Mutations in a helical minibinder modelled against a DUF302 domain-containing protein

The binder covers a surface of an Actinomycetes DUF302 domain-containing protein made up of a helix bearing glutamates and alanines, the glycine-rich turn that follows it, and a neighbouring patch of largely nonpolar residues. Every structure and effect described here is a computer prediction, and none comes from a binding measurement.

Target sequence: MDAYADPDGELGIGTVVHGDFDEVVERTRAAIAEGGFGVLTEIDVTATLRDKLGREIERLLILGACNPAFAAEALDASRDVSLVMPCNVVVREDPALGADAVRVVAMSPAAMGRMAGVAGLGDLMGRAEEMMRGIIGSLE

Starting binder, 64 residues in three helices: SLFAFAAEQMEVIFDYYLKKGKSYEELEGSFERHLKNFKMMGASEEEIKQYRELMDELLELFLQ

Folding the sequences together gives this model.
Amino acid sequence: MDAYADPDGELGIGTVVHGDFDEVVERTRAAIAEGGFGVLTEIDVTATLRDKLGREIERLLILGACNPAFAAEALDASRDVSLVMPCNVVVREDPALGADAVRVVAMSPAAMGRMAGVAGLGDLMGRAEEMMRGIIGSLE
Amino acid sequence: SLFAFAAEQMEVIFDYYLKKGKSYEELEGSFERHLKNFKMMGASEEEIKQYRELMDELLELFLQ
């Protein structure tokens, strides 16, 4: 089992940050940038469920993080890697841990590579994994 | 270009550090860590030179 697995997600690299949700999101964006990734997509799940269904959940934001050099190299190996890109970084409240607890969990690039099943991506995904662990680690 | 992408990230870092009232040394450290990642991505010697030029400009701006 990979060292970054937790009970709720074997696919993720995660940590808990205590603070205001909006401040943690800002901090996460800066960490992503410092780590060499850009945010390409953003999904406010909380707002979407409220707007479409009238359903309330804790604050949950998905940031689609991409490193274009890594993306280009991965796409050269197989266009089908697009099914698992960009790498999602989920920022969500975790009420079970307390009112100020914010989980930040990034999709593991190594896990993405295994799911895509493309030969020859291991080194690339290993480098991306190291970078993402650095990003999440900087939030601890 | 790879440098153009890096420059966008440097602006995100700069804006965050400025907003939060971080020190010059903290921002400089962040840029050096980001540069390490930029080099790992295969940045050319010319791109690294461009990076350091922009870094110097942003650090000077930060002091104003």

In the starting model, binder helix 1 follows the target helix, with Phe5 and Gln9 at the turn, Val12, Ile13 and Tyr16 along the middle, and Lys19 and Lys20 at the far end. Binder helix 2 passes target Glu34 and reaches target Met131. Each candidate is made from the reference, meaning the best design so far, and is compared with it.

1. V12Q+S30A+Q50K+L58F scores below the starting design. Binder Val12 rests against target Ala33, which the longer, polar Gln12 only grazes. Binder Ala30 still touches target Glu34 but lacks the hydroxyl with which Ser30 hydrogen bonds to it. Binder Tyr17 gains a hydrogen bond to that glutamate, while Lys20 loses its salt bridge to target Glu23. The two helix 3 mutations lie outside the interface, and the loss cannot be assigned to any one change.

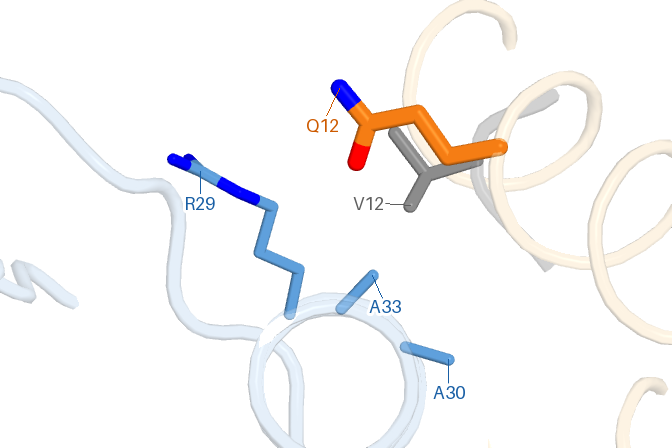
V12Q beside target Arg29, Ala30 and Ala33, with the old side chain in gray, the new one in orange and target residues in blue. Throughout, dashed lines are the polar contacts of just the one model drawn; the text follows the consensus of the predictions, so the two can differ.

2. With F5Y+V12W+K19H+K20Y, the modelled interaction gets much weaker, and the binder can no longer be placed reliably. In the reference, binder Phe5 lies against target Gly36, Phe37, Gly38 and Pro68, Val12 meets target Ala33, and Lys19 and Lys20 pair with target Glu26 and Glu23. Added bulk at the first two sites or lost positive charge at the others could be responsible.

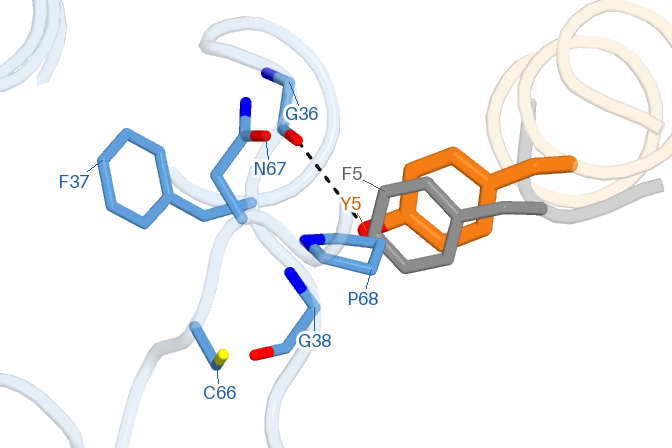
F5Y among target Gly36, Phe37, Gly38 and Pro68.

3. L2K+S30K is predicted to be harmful. Binder Lys30 replaces the serine's hydrogen bond to target Glu34 with a salt bridge, but binder Arg33 loses its own bridge to the same carboxylate, which suggests that the two cations compete. As in candidate 1, binder Tyr17 gains a hydrogen bond there and Lys20 parts from target Glu23. Binder Lys2 gives up the leucine's faint contact with target Ala69.

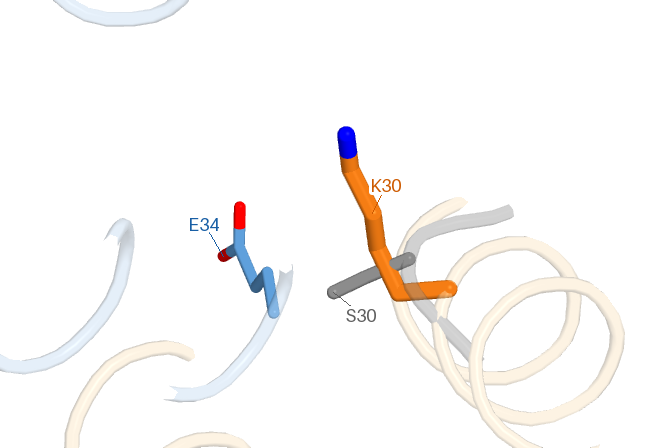
S30K next to target Glu34.

4. Y17H+D56K scores above the starting design and becomes the reference. Binder Tyr17, on helix 1, only brushes target Glu34, and His17 has no lasting contact with the target. Binder position 56, on helix 3, stays out of the interface as either residue. The contacts do not explain the gain, although exchanging an acid for a base might suit this acidic target at long range.

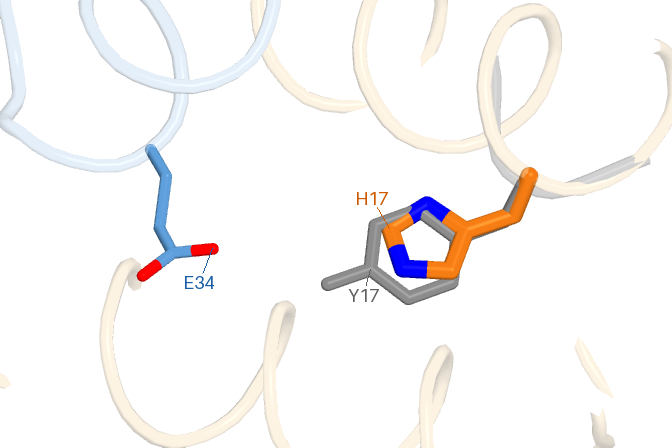
Y17H shown with target Glu34.

5. R33N+H34N is predicted to be harmless but brings no gain, so it is not kept. Binder Asn33 hydrogen bonds to target Glu34 in place of the arginine's salt bridge. Binder Asn34 trades the histidine's contact with that glutamate for a hydrogen bond to the backbone of target Ala33. The new polar contacts appear to compensate for the old ones.

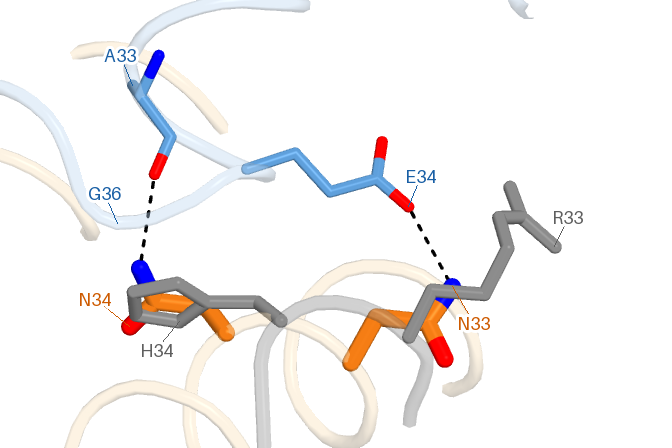
R33N and H34N opposite target Ala33, Glu34 and Gly36.

6. Q9N makes the modelled interaction stronger and is carried forward. Binder Gln9 touches target Ala33 and Gly36 and hydrogen bonds to the backbone of target Gly36 and Phe37. Asn9, shorter by a methylene, stays against target Ala33 and bonds to its backbone instead. As the only mutation, it accounts for the gain, perhaps because a shorter amide reaches the exposed backbone with less flexibility to lose.

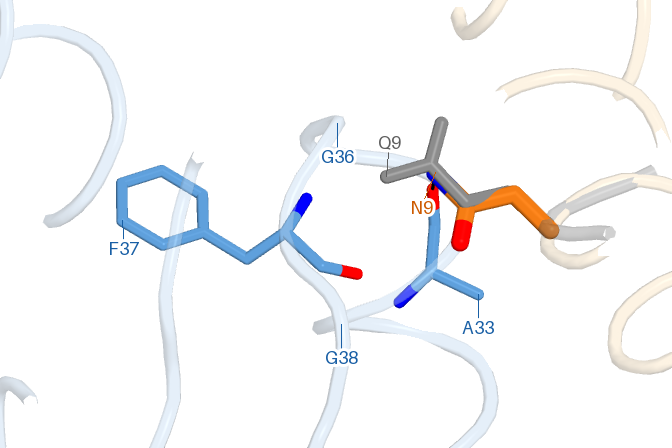
Q9N beside target Ala33, Gly36, Phe37 and Gly38.

7. V12T scores about level with the reference, which is retained. Threonine has nearly the same branched shape as valine, and both sit against target Ala33. This binder position seems to accept a hydroxyl group when the size of the side chain is preserved.

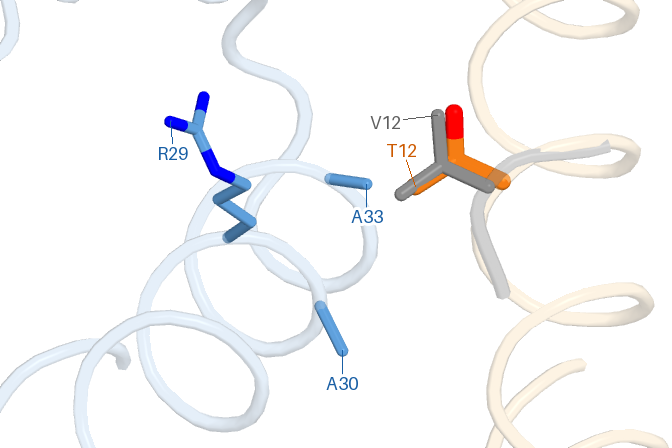
V12T facing target Arg29, Ala30 and Ala33.

8. I13Q+R33K is predicted to be very harmful. Binder Ile13 spans target Ala33 and Glu34, whereas Gln13 reaches only the glutamate. Binder Lys33 also touches target Glu34 but does not reproduce the arginine's salt bridge, and binder Asn9 loses its backbone hydrogen bond. Since candidate 5 tolerates the loss of Arg33, suspicion falls on the missing nonpolar contact at position 13, though neither mutation is tested alone.

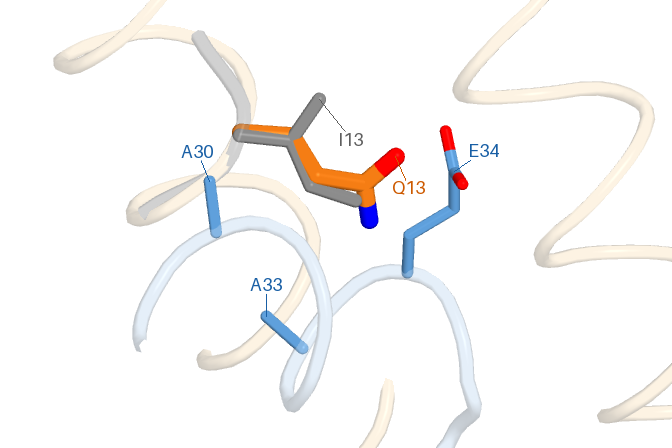
I13Q with target Ala30, Ala33 and Glu34.

9. L2N+I13V+K20L+R33H scores far below the reference. Binder Val13 keeps the isoleucine's partners, and position 2 is out of contact before and after. The visible losses are polar. Binder Lys20, which pairs with target Glu26 in this reference, becomes a leucine with no partner, and Lys19 lets go of the same glutamate. At target Glu34, binder His33 makes no salt bridge and Ser30 loses its hydrogen bond. Loosening both acidic sites together plausibly explains the size of the drop.

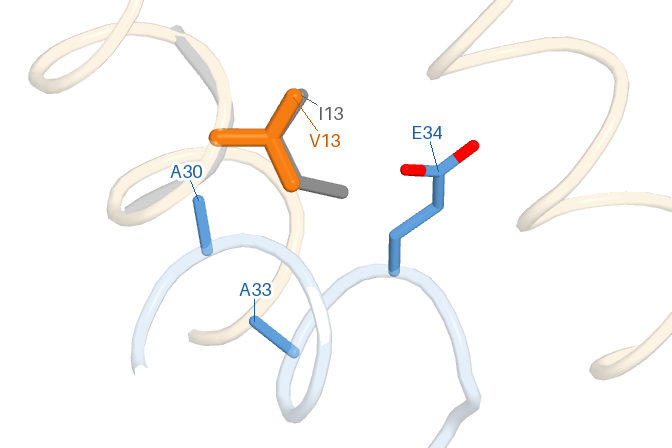
I13V alongside target Ala30, Ala33 and Glu34.

10. E53K leaves the modelled interaction essentially unchanged and is not adopted. Neither side chain at this position on binder helix 3 engages the target. The result cautions against reading candidate 4 as a general reward for positive charge.

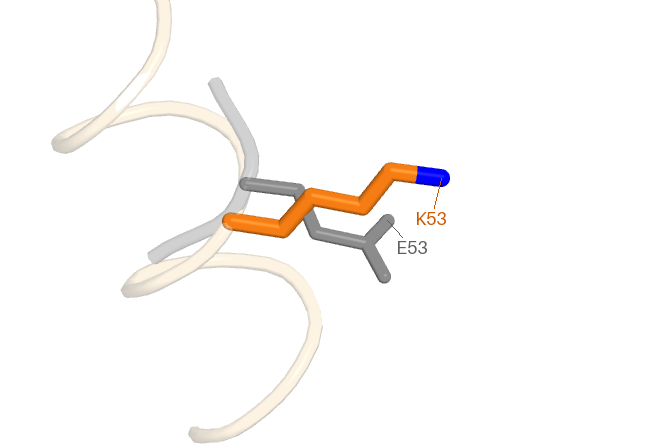
E53K on the binder, with no target residue near enough to be drawn.

11. For F5V+N9W, the modelled interaction gets far weaker, and no dependable arrangement of the complex emerges. Valine is probably too short to cover the target surface from Gly36 to Gly38 and Pro68 as binder Phe5 does. Tryptophan puts a large ring where binder Asn9 fits a small amide against the backbone of target Ala33. Either change could disrupt this end of the interface.

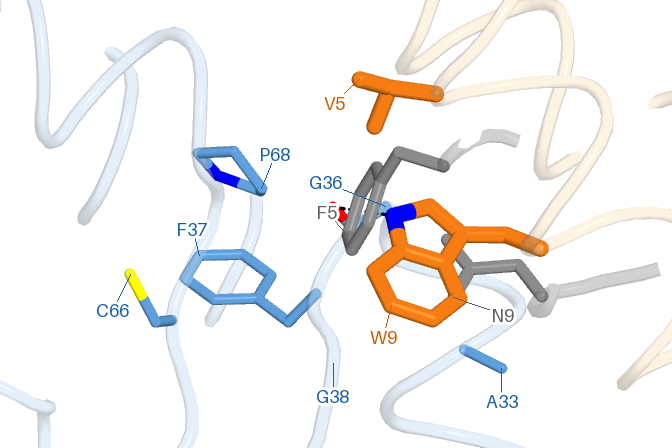
F5V and N9W near target Ala33, Gly36, Phe37, Gly38 and Pro68.

12. F5R+I13M scores below the reference. Binder Met13 preserves the contacts of isoleucine with target Ala33 and Glu34. Binder Arg5, however, leaves the glycine-rich turn and only skims target Pro68. Glycines expose flat peptide groups on which an aromatic ring can lie, so removal of the ring is the likelier cause.

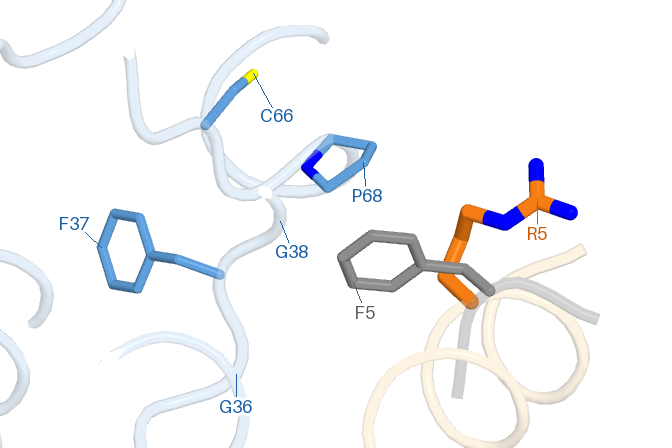
F5R at target Gly36, Phe37, Gly38, Cys66 and Pro68.

13. V12T+L18K+E28K+A43P is predicted to be helpful, and all four mutations enter the reference. Binder Thr12 keeps the contact with target Ala33, while the hydrogen bond from binder Asn9 moves from the backbone of target Ala33 to that of target Phe37. Binder positions 18 on helix 1, 28 on helix 2 and 43 in a loop have no persistent target contact before or after. V12T alone is neutral in candidate 7, so the gain presumably involves the others, perhaps through overall charge or a loop stiffened by proline.

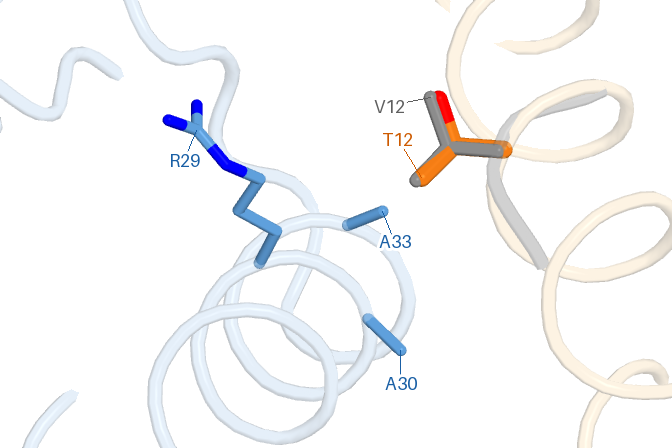
V12T set against target Arg29, Ala30 and Ala33.

14. F5E+K19Y+K20R+H34M scores far below the new reference. Binder Glu5 retains only target Pro68 among the phenylalanine's partners, and neighbouring Asn9 loses its bond to the backbone of target Phe37. Both salt bridges to target Glu26 disappear, since binder Tyr19 finds no partner and Arg20 turns to target Glu23. Binder Met34 still touches target Glu34. The drop probably reflects disturbance at both ends of helix 1.

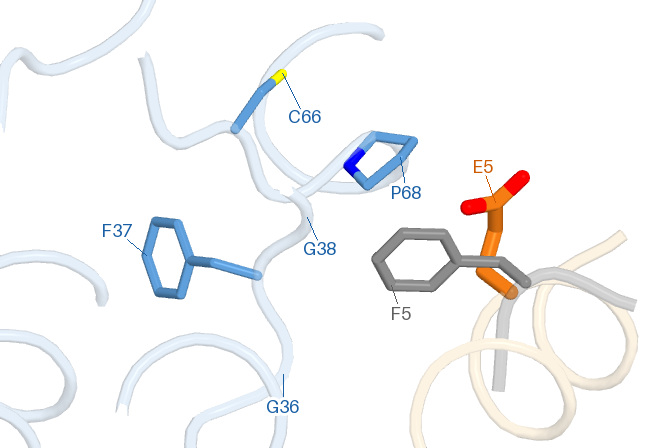
F5E with target Gly36, Phe37, Gly38, Cys66 and Pro68.

15. F14Y is predicted to be harmless, with no advantage that would change the reference. Although it follows Ile13 on binder helix 1, position 14 does not engage the target with either ring, so the added hydroxyl apparently has little to act on.

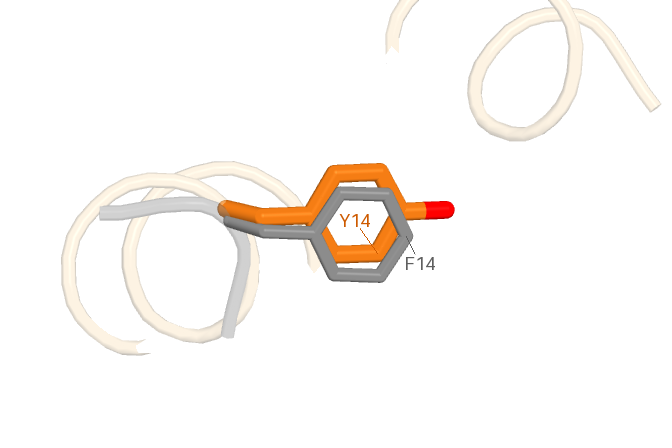
F14Y on the binder, with no target residue within drawing distance.

16. With K28E+M55K, the modelled interaction stays about the same, and the reference stands. These sites on binder helices 2 and 3 remain outside the interface. K28E reverses one mutation of candidate 13, which suggests that Lys28 is not essential to that gain, although the new Lys55 could partly offset its removal.

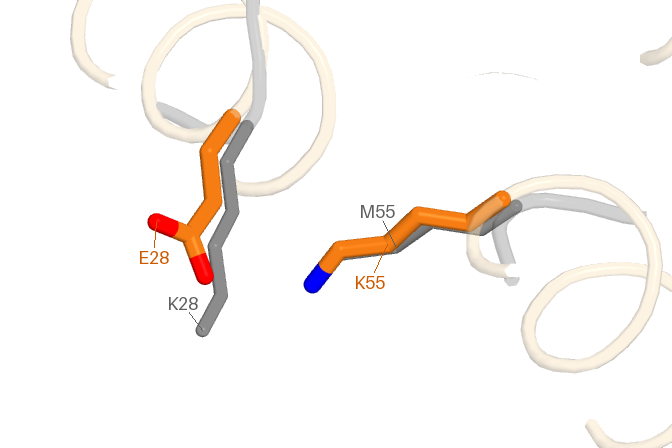
K28E and M55K on the binder, with no target residue close enough to appear.

17. K19N+H34Y is predicted to be very harmful, leaving the position of the binder uncertain. Asparagine cannot form the salt bridge that binder Lys19 makes with target Glu26. Tyrosine is larger than binder His34, which sits against target Glu34, and may crowd a site that accepts the smaller asparagine in candidate 5. The two effects cannot be separated.

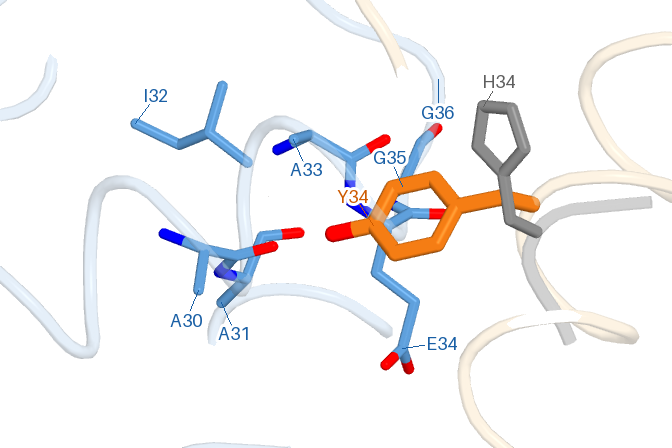
H34Y, laid onto the pose of the earlier design, beside target residues Ala30 to Gly36.

18. F5Q+T12R+H34Y+N37H scores far below the reference, again without a trustworthy model of the complex. It removes the binder's ring from the glycine-rich turn, places a long charged side chain where Thr12 meets target Ala33, and repeats H34Y. It also replaces binder Asn37, which hydrogen bonds to the backbone of target Glu34 and touches target Gly35 and Met131. Any of these changes may contribute.

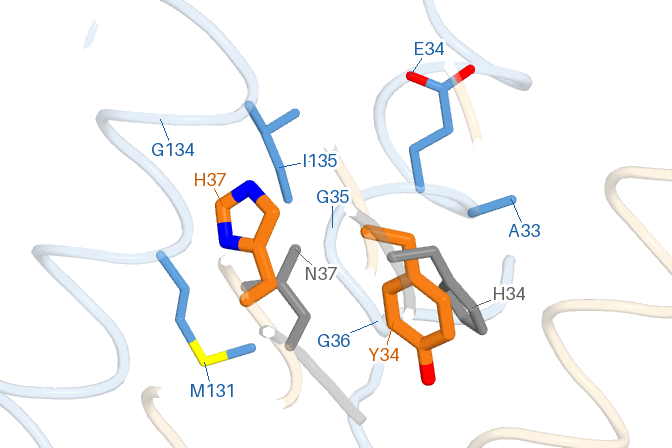
H34Y and N37H near target Ala33, Glu34, Gly35, Gly36 and Met131.

The best design overall is candidate 13, which carries Q9N+V12T+Y17H+L18K+E28K+A43P+D56K relative to the start. It scores far above the starting design, and its interface is predicted with confidence.

Final binder sequence: SLFAFAAENMETIFDYHKKKGKSYEELKGSFERHLKNFKMMGPSEEEIKQYRELMKELLELFLQ

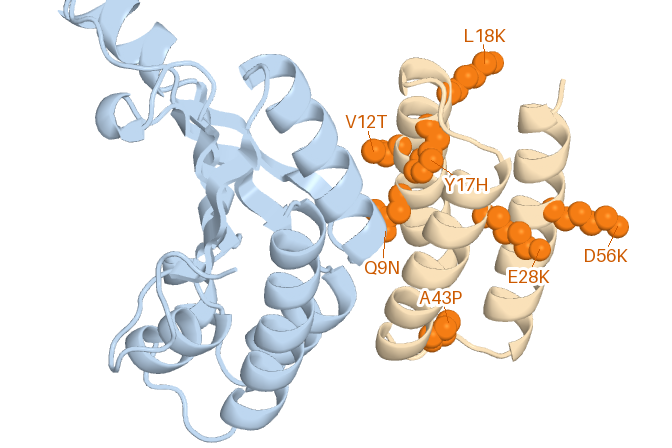
The final complex, with the target in pale blue, the binder in pale orange and side chains that differ from the start as orange spheres.

On binder helix 1, the predictions favor phenylalanine at position 5, lying across target Gly36, Phe37, Gly38 and Pro68. Every candidate that replaces it scores lower, although each also carries other mutations. Position 9 does best with a short amide that can bond to the target backbone, and asparagine there is the only gain traced to a single mutation. Around target Ala33, the models favor a compact valine or threonine at binder position 12 and nonpolar isoleucine at 13. Binder Tyr16, which is never varied, covers target Glu26, Arg27 and Ala30, and binder Lys19 and Lys20 supply positive charge for target Glu26.

On binder helix 2, the favored arrangement surrounds target Glu34 with the polar side chains Ser30, Arg33, His34 and Asn37, with a pair of asparagines tolerated at binder positions 33 and 34. Binder Met40 meets target Met131, and binder Met41 meets target Asn67, Pro68 and Ala69, though neither binder methionine is tested by mutation. Judging from combined mutations, the changes to avoid are small or polar replacements for binder Phe5, much larger side chains at binder positions 9, 12 and 34, a polar residue at 13, a second cation competing for target Glu34, and loss of the lysines facing target Glu26. Mutations away from the interface accompany some predicted gains, but the contacts offer no rule for choosing them.